Side-chain swaps in a minibinder against an HTH hxlR-type domain-containing protein

The target is an HTH hxlR-type domain-containing protein, represented by this sequence: MDVKNSCDDPCPIARSLAVAGDAWSILILRDAHAGIARFDQFRKSLGIAPTMLTRRLAALTEEGLLEKRRYSEHPPREEYLLTAAGRDFLPVLFMIGAWGRQYRGGGKLTRFFDAQTGTEIKAVAVDEITGAKIGTRPMRIVTPDES

The starting minibinder has this sequence: GEIEELEEEGEENENEVILKLEEDGMEFYAALNKNTKHVSLNVIMDGDLQESVDADASELASEEEIESKSPEELAKLLLRRFADKQKEKMKPYR

Co-folded model of the target and the binder:
Amino acid sequence: MDVKNSCDDPCPIARSLAVAGDAWSILILRDAHAGIARFDQFRKSLGIAPTMLTRRLAALTEEGLLEKRRYSEHPPREEYLLTAAGRDFLPVLFMIGAWGRQYRGGGKLTRFFDAQTGTEIKAVAVDEITGAKIGTRPMRIVTPDES
Amino acid sequence: GEIEELEEEGEENENEVILKLEEDGMEFYAALNKNTKHVSLNVIMDGDLQESVDADASELASEEEIESKSPEELAKLLLRRFADKQKEKMKPYR
Repeated sequence: MDVKNSCDDPCPIARSLAVAGDAWSILILRDAHAGIARFDQFRKSLGIAPTMLTRRLAALTEEGLLEKRRYSEHPPREEYLLTAAGRDFLPVLFMIGAWGRQYRGGGKLTRFFDAQTGTEIKAVAVDEITGAKIGTRPMRIVTPDES
Repeated sequence: GEIEELEEEGEENENEVILKLEEDGMEFYAALNKNTKHVSLNVIMDGDLQESVDADASELASEEEIESKSPEELAKLLLRRFADKQKEKMKPYR
């Protein structure tokens, strides 16, 4: 299936959504970062229909966020492991979570701690150059036609 | 076993027929798009996906079968054919 409209879009957000823009793909990546790698583990964790899970795992694999690894030959069995690109999605998941904690919070929520320091991780996005939190300084948008 | 139609909440259950069949220790699933007639077929054994087919129904059924059957009937036909074929292929490993 051709996703030209999103993959060819000059907007990097739109390109990302073409790969990971549905709830199941995001939740699969969350579970993969939590160490889930096998089909039945994803099924159990998500309550997702097997046909949908198959489609999403295949798409994430084709797009290079997961890779399949055979761990049994008889019968054939496979795991879905994060690639470098898939591992680099973790900060995106943390920012989604930070927003959700702020604006969709309530009750007990999952907490993440730095394993070395024992301190809770509080995710924030900053501009690498200025050090400023994203959203606190004026922004100008330039599209390819204007550069 | 009997073919069971699954009801899933969300956007896909309006556009797809989703079926489940359990036989001989295997779970078989079909999802047929009512409009495009694209079908996904899966077999799961021991919690692992063993085989996955994504195809247009025209690759798996005759034009007559496609034209004469409702989407539900077509999905059941394709699921039964897939399951029978998989049972032959998945003889116990020794």

All structures and binding outcomes described here are computational predictions, not measurements.

The first mutant, Y93R, is predicted to bind about as tightly as the starting design. Tyr93, in the binder's second helix, rests against a target loop at His74, Pro75 and Pro76, whereas arginine finds no lasting partner. The loop contact therefore seems dispensable here, and the starting sequence remains the working design.

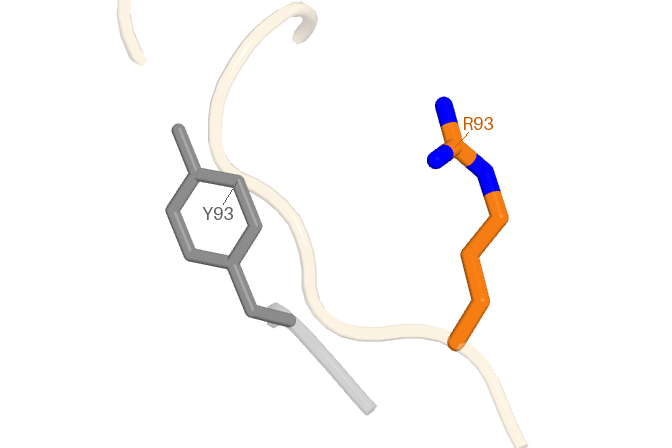
Y93R, with the old binder laid onto the new pose, the old side chain gray and the new one orange; target residues, blue in close-ups, are too distant to appear. Throughout, dashed lines are the polar contacts of just the one model drawn; the text follows the consensus of the predictions, so the two can differ.

Y93V is also predicted to be harmless. The small, branched valine loses the tyrosine's hold on the target loop and gains nothing in exchange, and the swap is not kept.

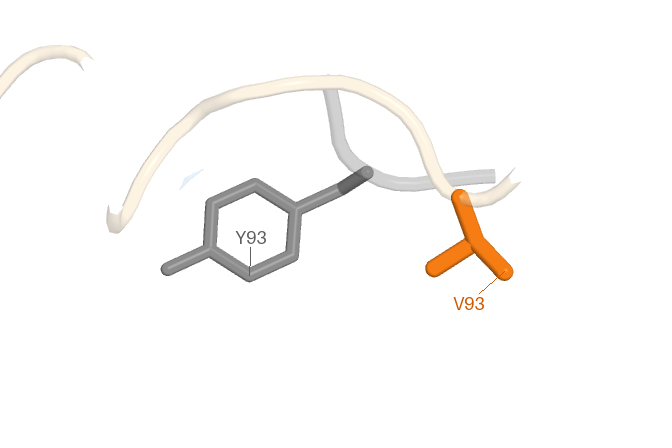
Y93V, with the old binder laid onto the new pose and no target residue near enough to draw.

L49G is predicted to diminish binding and is set aside. Leu49, on the binder's fourth strand, lies against target Phe39, but with glycine the complex cannot be modelled reliably. The loss of a hydrophobic contact and a more flexible strand are both plausible causes.

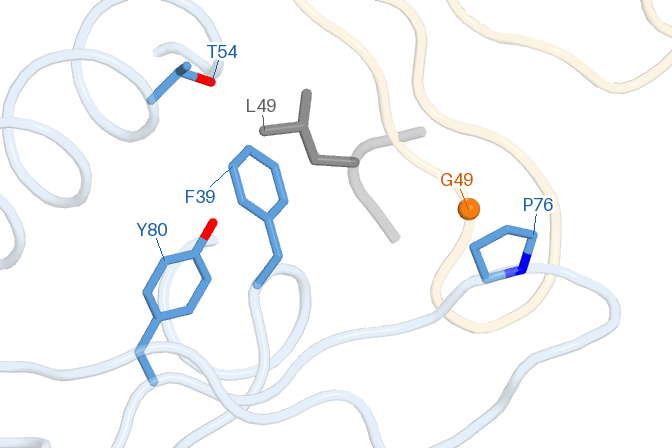
L49G laid onto the earlier pose, with target Phe39, Thr54, Pro76 and Tyr80.

With Y93Q, predicted affinity is essentially unchanged. Glutamine does not maintain the ring's contacts with target His74, Pro75 and Pro76, again suggesting that they contribute little. The working design keeps its tyrosine.

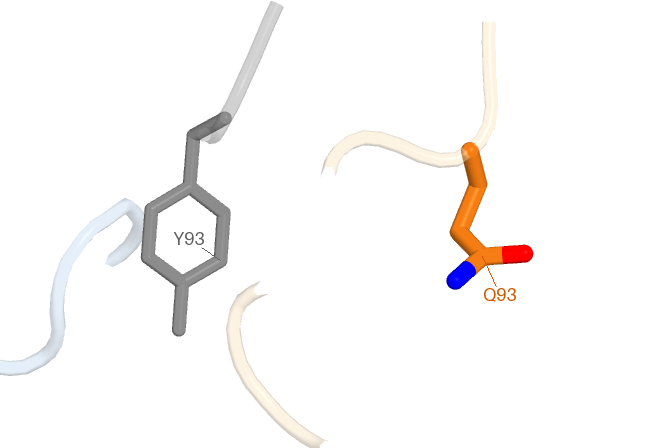
Y93Q, with the old binder laid onto the new pose and no target residue in range.

The E16I mutant is predicted to bind more weakly. Glu16, on the binder's first strand, forms a salt bridge with target Arg55 that uncharged isoleucine cannot make. This may account for the decline, although the mutant's placement on the target is too uncertain to interpret. Glutamate stays.

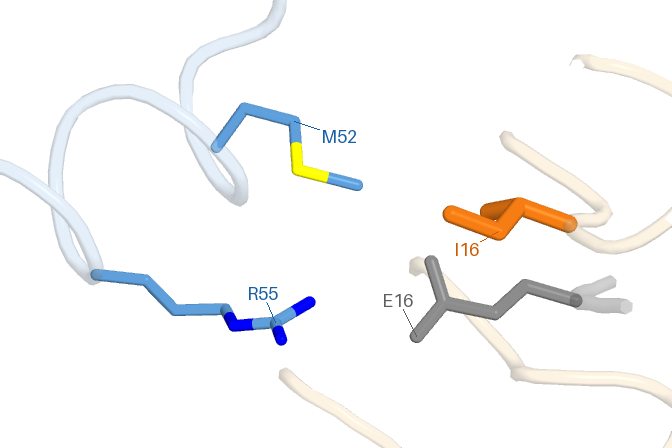
E16I, with target Met52 and Arg55.

S40L is predicted to boost binding greatly. Ser40, on the binder's third strand, hydrogen-bonds to target Arg55, while leucine instead nestles against Thr51, Thr54 and Arg55 of the target helix. The threonine methyl groups and the arginine's hydrocarbon stem offer a nonpolar surface, and covering it probably outweighs losing both the hydrogen bond and the contact of binder Glu12 with target Met52. This mutant becomes the working design.

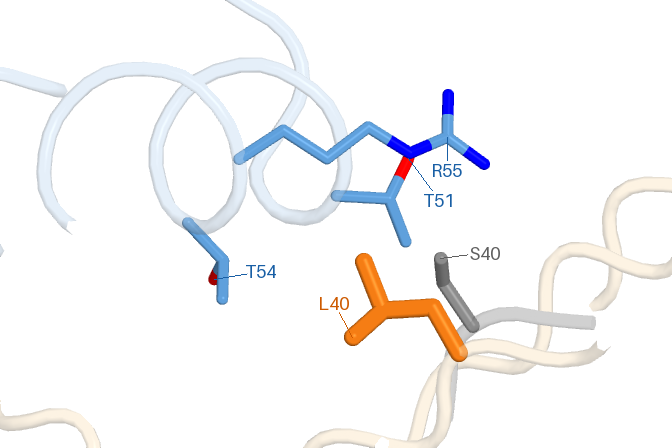
S40L, with target Thr51, Thr54 and Arg55.

E11Q leaves predicted affinity about where it was. Glu11, in a binder loop, has no consistent target partner, and glutamine only grazes target Met52. A contact between binder Glu8 and target Ala49 disappears at no evident cost. The swap is not carried forward.

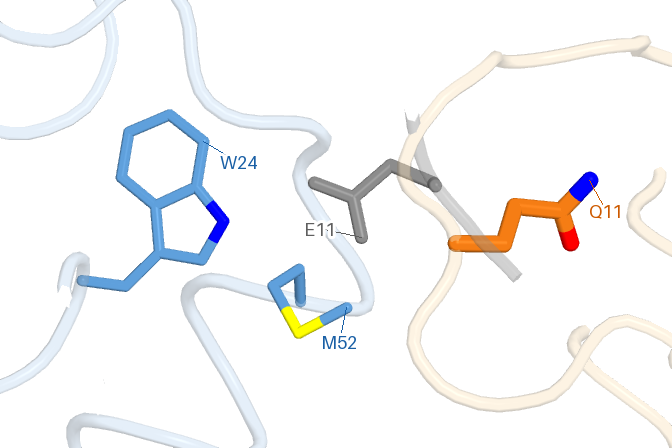
E11Q, with target Trp24 and Met52.

Y93F is predicted to be harmful and is dropped. Phenylalanine lacks only the tyrosine hydroxyl, yet it does not stay against target His74, Pro75 and Pro76. Arginine, valine and glutamine lose the same contacts without penalty in the starting design, so the contacts alone do not explain this result.

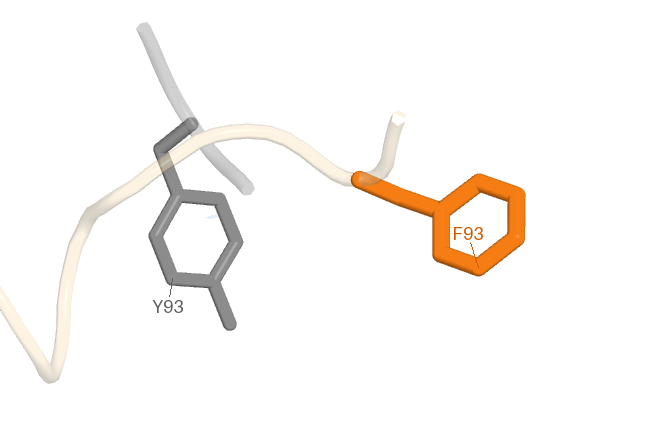
Y93F, with the old binder laid onto the new pose and no target residue close enough to show.

The M45W mutant is predicted to bind more tightly. Met45, on the binder's third strand, touches target Pro75, and tryptophan keeps that partner. Aromatic rings stack well against proline, so the broad indole may make more of an existing contact. The working design is now S40L+M45W.

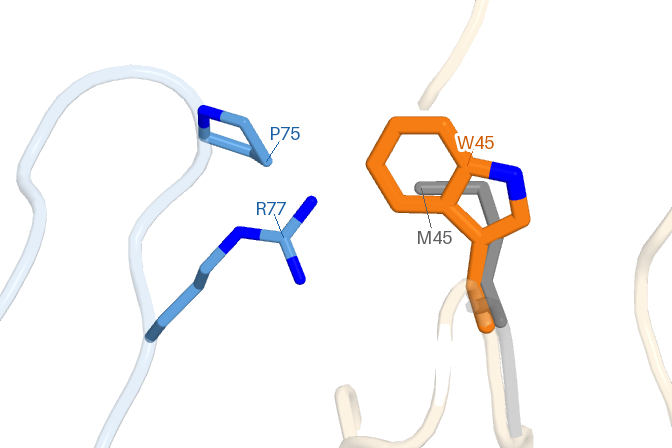
M45W, with target Pro75 and Arg77.

Predicted affinity is much lower with D48K. Asp48, on the binder's fourth strand, lies against target Tyr71 and Arg77, with a hydrogen bond to the former and a salt bridge to the latter. Lysine forms a salt bridge with target Asp40, but gives up Tyr71 and puts a positive charge beside Arg77. Binder Asp46 also loses its packing and backbone hydrogen bond with that arginine. The new ion pair apparently cannot repay the repulsion and the disrupted network, and the swap is rejected.

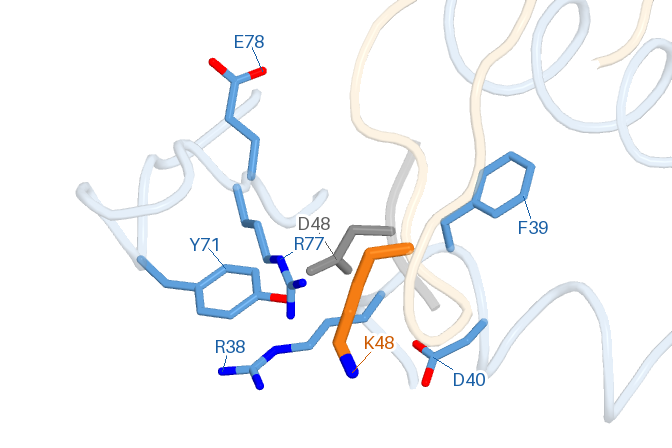
D48K, with target Arg38, Phe39, Asp40, Tyr71, Arg77 and Glu78.

L40F is predicted to diminish binding sharply. Phenylalanine meets the same target residues as leucine, Thr51, Thr54 and Arg55, but neighbouring binder Asn42 no longer fits closely against target Thr54. Since leucine is favored over both serine and phenylalanine, the site seems to reward nonpolar bulk only up to a point, and a rigid ring may crowd it. Leucine is retained.

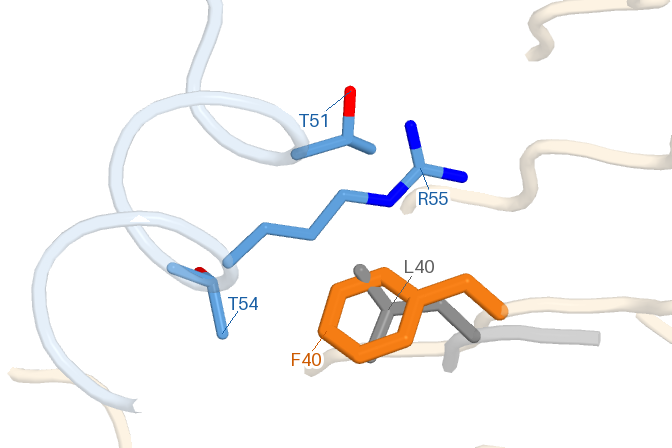
L40F, with target Thr51, Thr54 and Arg55.

N42P is predicted to be harmless. Asn42, on the binder's third strand, touches and hydrogen-bonds to target Thr54, and proline trades the bond for nonpolar contact with target Thr51 and Thr54. Proline often disrupts strands, but here its gains and costs may cancel. The working design keeps asparagine.

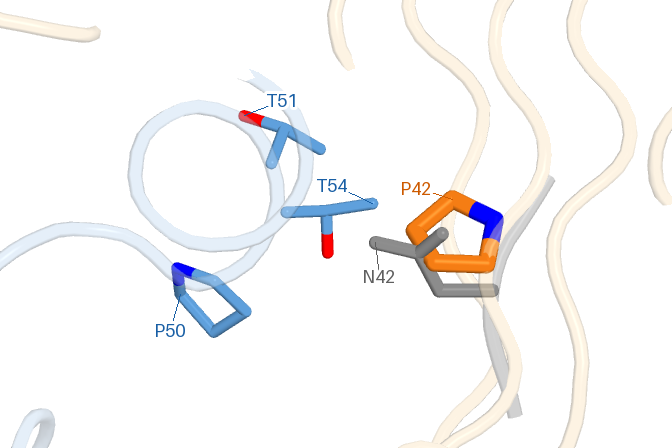
N42P, with target Pro50, Thr51 and Thr54.

Y93F, now made in the S40L+M45W design, has no appreciable effect on predicted binding. This time phenylalanine preserves the contacts with target His74, Pro75 and Pro76, and binder Trp45 gains one with target Arg77. The effect of a swap may thus depend on the surrounding sequence. With no advantage, it is not adopted.

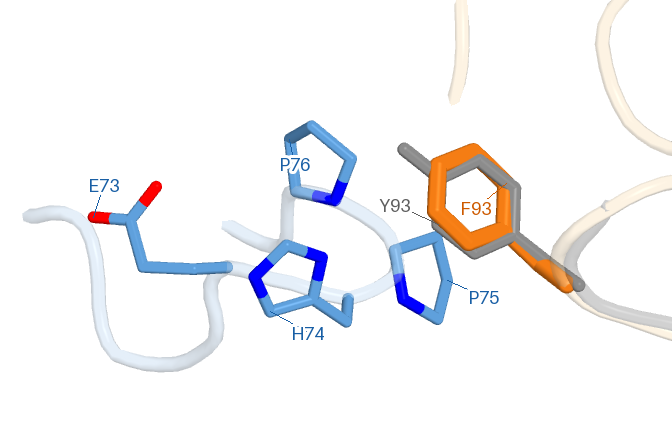
Y93F, with target Glu73, His74, Pro75 and Pro76.

Q50M is predicted to be helpful. Gln50, on the binder's fourth strand, only brushes target Pro75, Pro76 and Arg77, whereas methionine settles against Pro75 and Arg77. Its flexible, nonpolar chain probably suits the proline ring and arginine stem better than an amide does. Elsewhere, binder Glu12 gains a salt bridge with target Arg56, and a backbone hydrogen bond to target Arg77 passes from binder Asp46 to Trp45. Binder Asp46 and Asn42 lose their packing against target Arg77 and Thr54, respectively. The working design becomes S40L+M45W+Q50M.

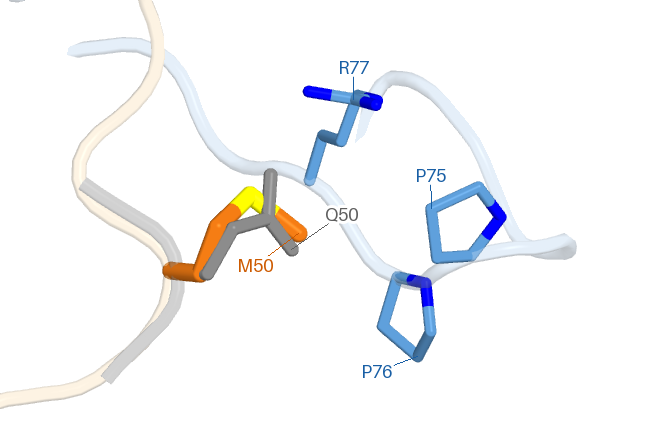
Q50M, with target Pro75, Pro76 and Arg77.

The I44W mutant is predicted to bind far more weakly. Ile44, on the binder's third strand, sits against target Phe39 and Pro50, as does tryptophan. Binder Asn42 gains contact with target Thr54, and binder Trp45 and Asp46 with target Arg77, but the backbone hydrogen bond between Trp45 and that arginine is lost. The large ring may push the strand out of its preferred position, which added contacts need not repair. Isoleucine stays.

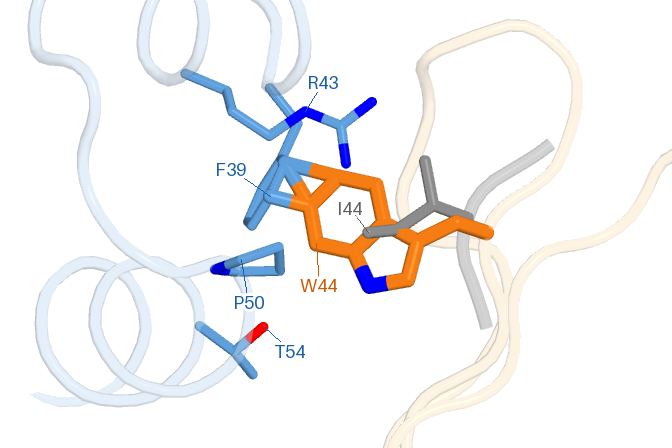
I44W, with target Phe39, Arg43, Pro50 and Thr54.

E9Y makes little difference to predicted affinity and is not kept. Neither glutamate nor tyrosine at this binder loop position engages the target consistently, and binder Tyr29 loses contact with target Thr51 without apparent consequence.

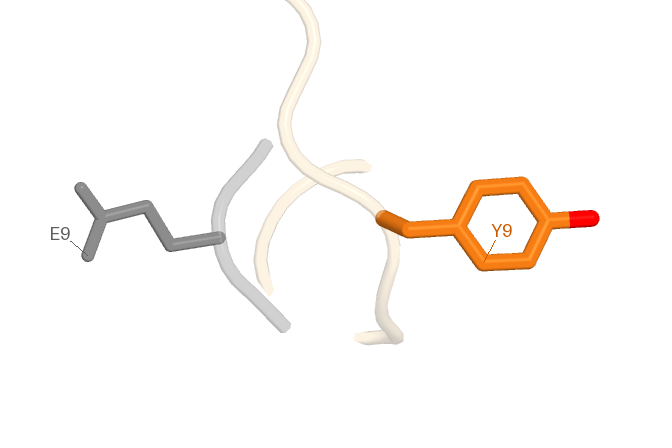
E9Y, with the old binder laid onto the new pose and no target residue near enough to draw.

The best design overall is S40L+M45W+Q50M, which has a confidently modelled interface and is predicted to bind far more tightly than the start. Its sequence is: GEIEELEEEGEENENEVILKLEEDGMEFYAALNKNTKHVLLNVIWDGDLMESVDADASELASEEEIESKSPEELAKLLLRRFADKQKEKMKPYR

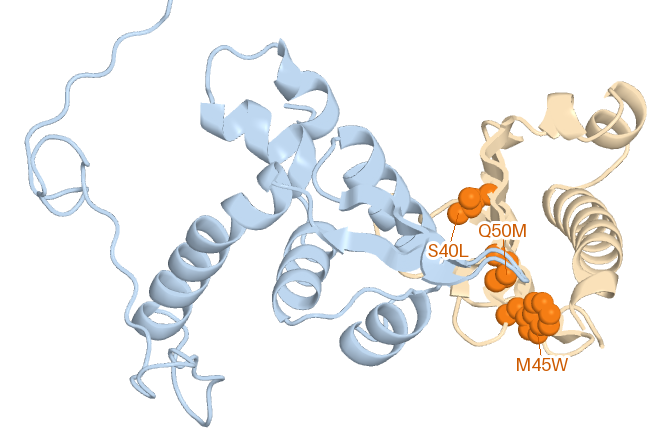
The whole final complex, with the target pale blue, the binder pale orange and the side chains from S40L+M45W+Q50M as orange spheres.

The predictions favor a binder whose third and fourth strands present well-fitted nonpolar side chains. Binder position 40 does best with leucine against target Thr51, Thr54 and Arg55, position 44 with isoleucine against target Phe39 and Pro50, and position 49 with leucine beside target Phe39. Around target Pro75 and Arg77, tryptophan at binder position 45 and methionine at 50 each raise predicted affinity.

The predictions also favor acidic residues opposite the target's arginines, above all binder Asp48 at target Arg77 and Tyr71, and probably binder Glu16 at target Arg55. Binder Glu12, Glu27 and Asp46 pair with target Arg56, Arg43 and Arg77, respectively, although no swap tests them. Binder position 42 tolerates proline, and the swaps tried at 9, 11 and 93 offer no gain. The binder changes to avoid, on these predictions, are a positive charge at 48, bulky aromatic rings at 40 or 44, glycine at 49 and isoleucine in place of the acid at 16.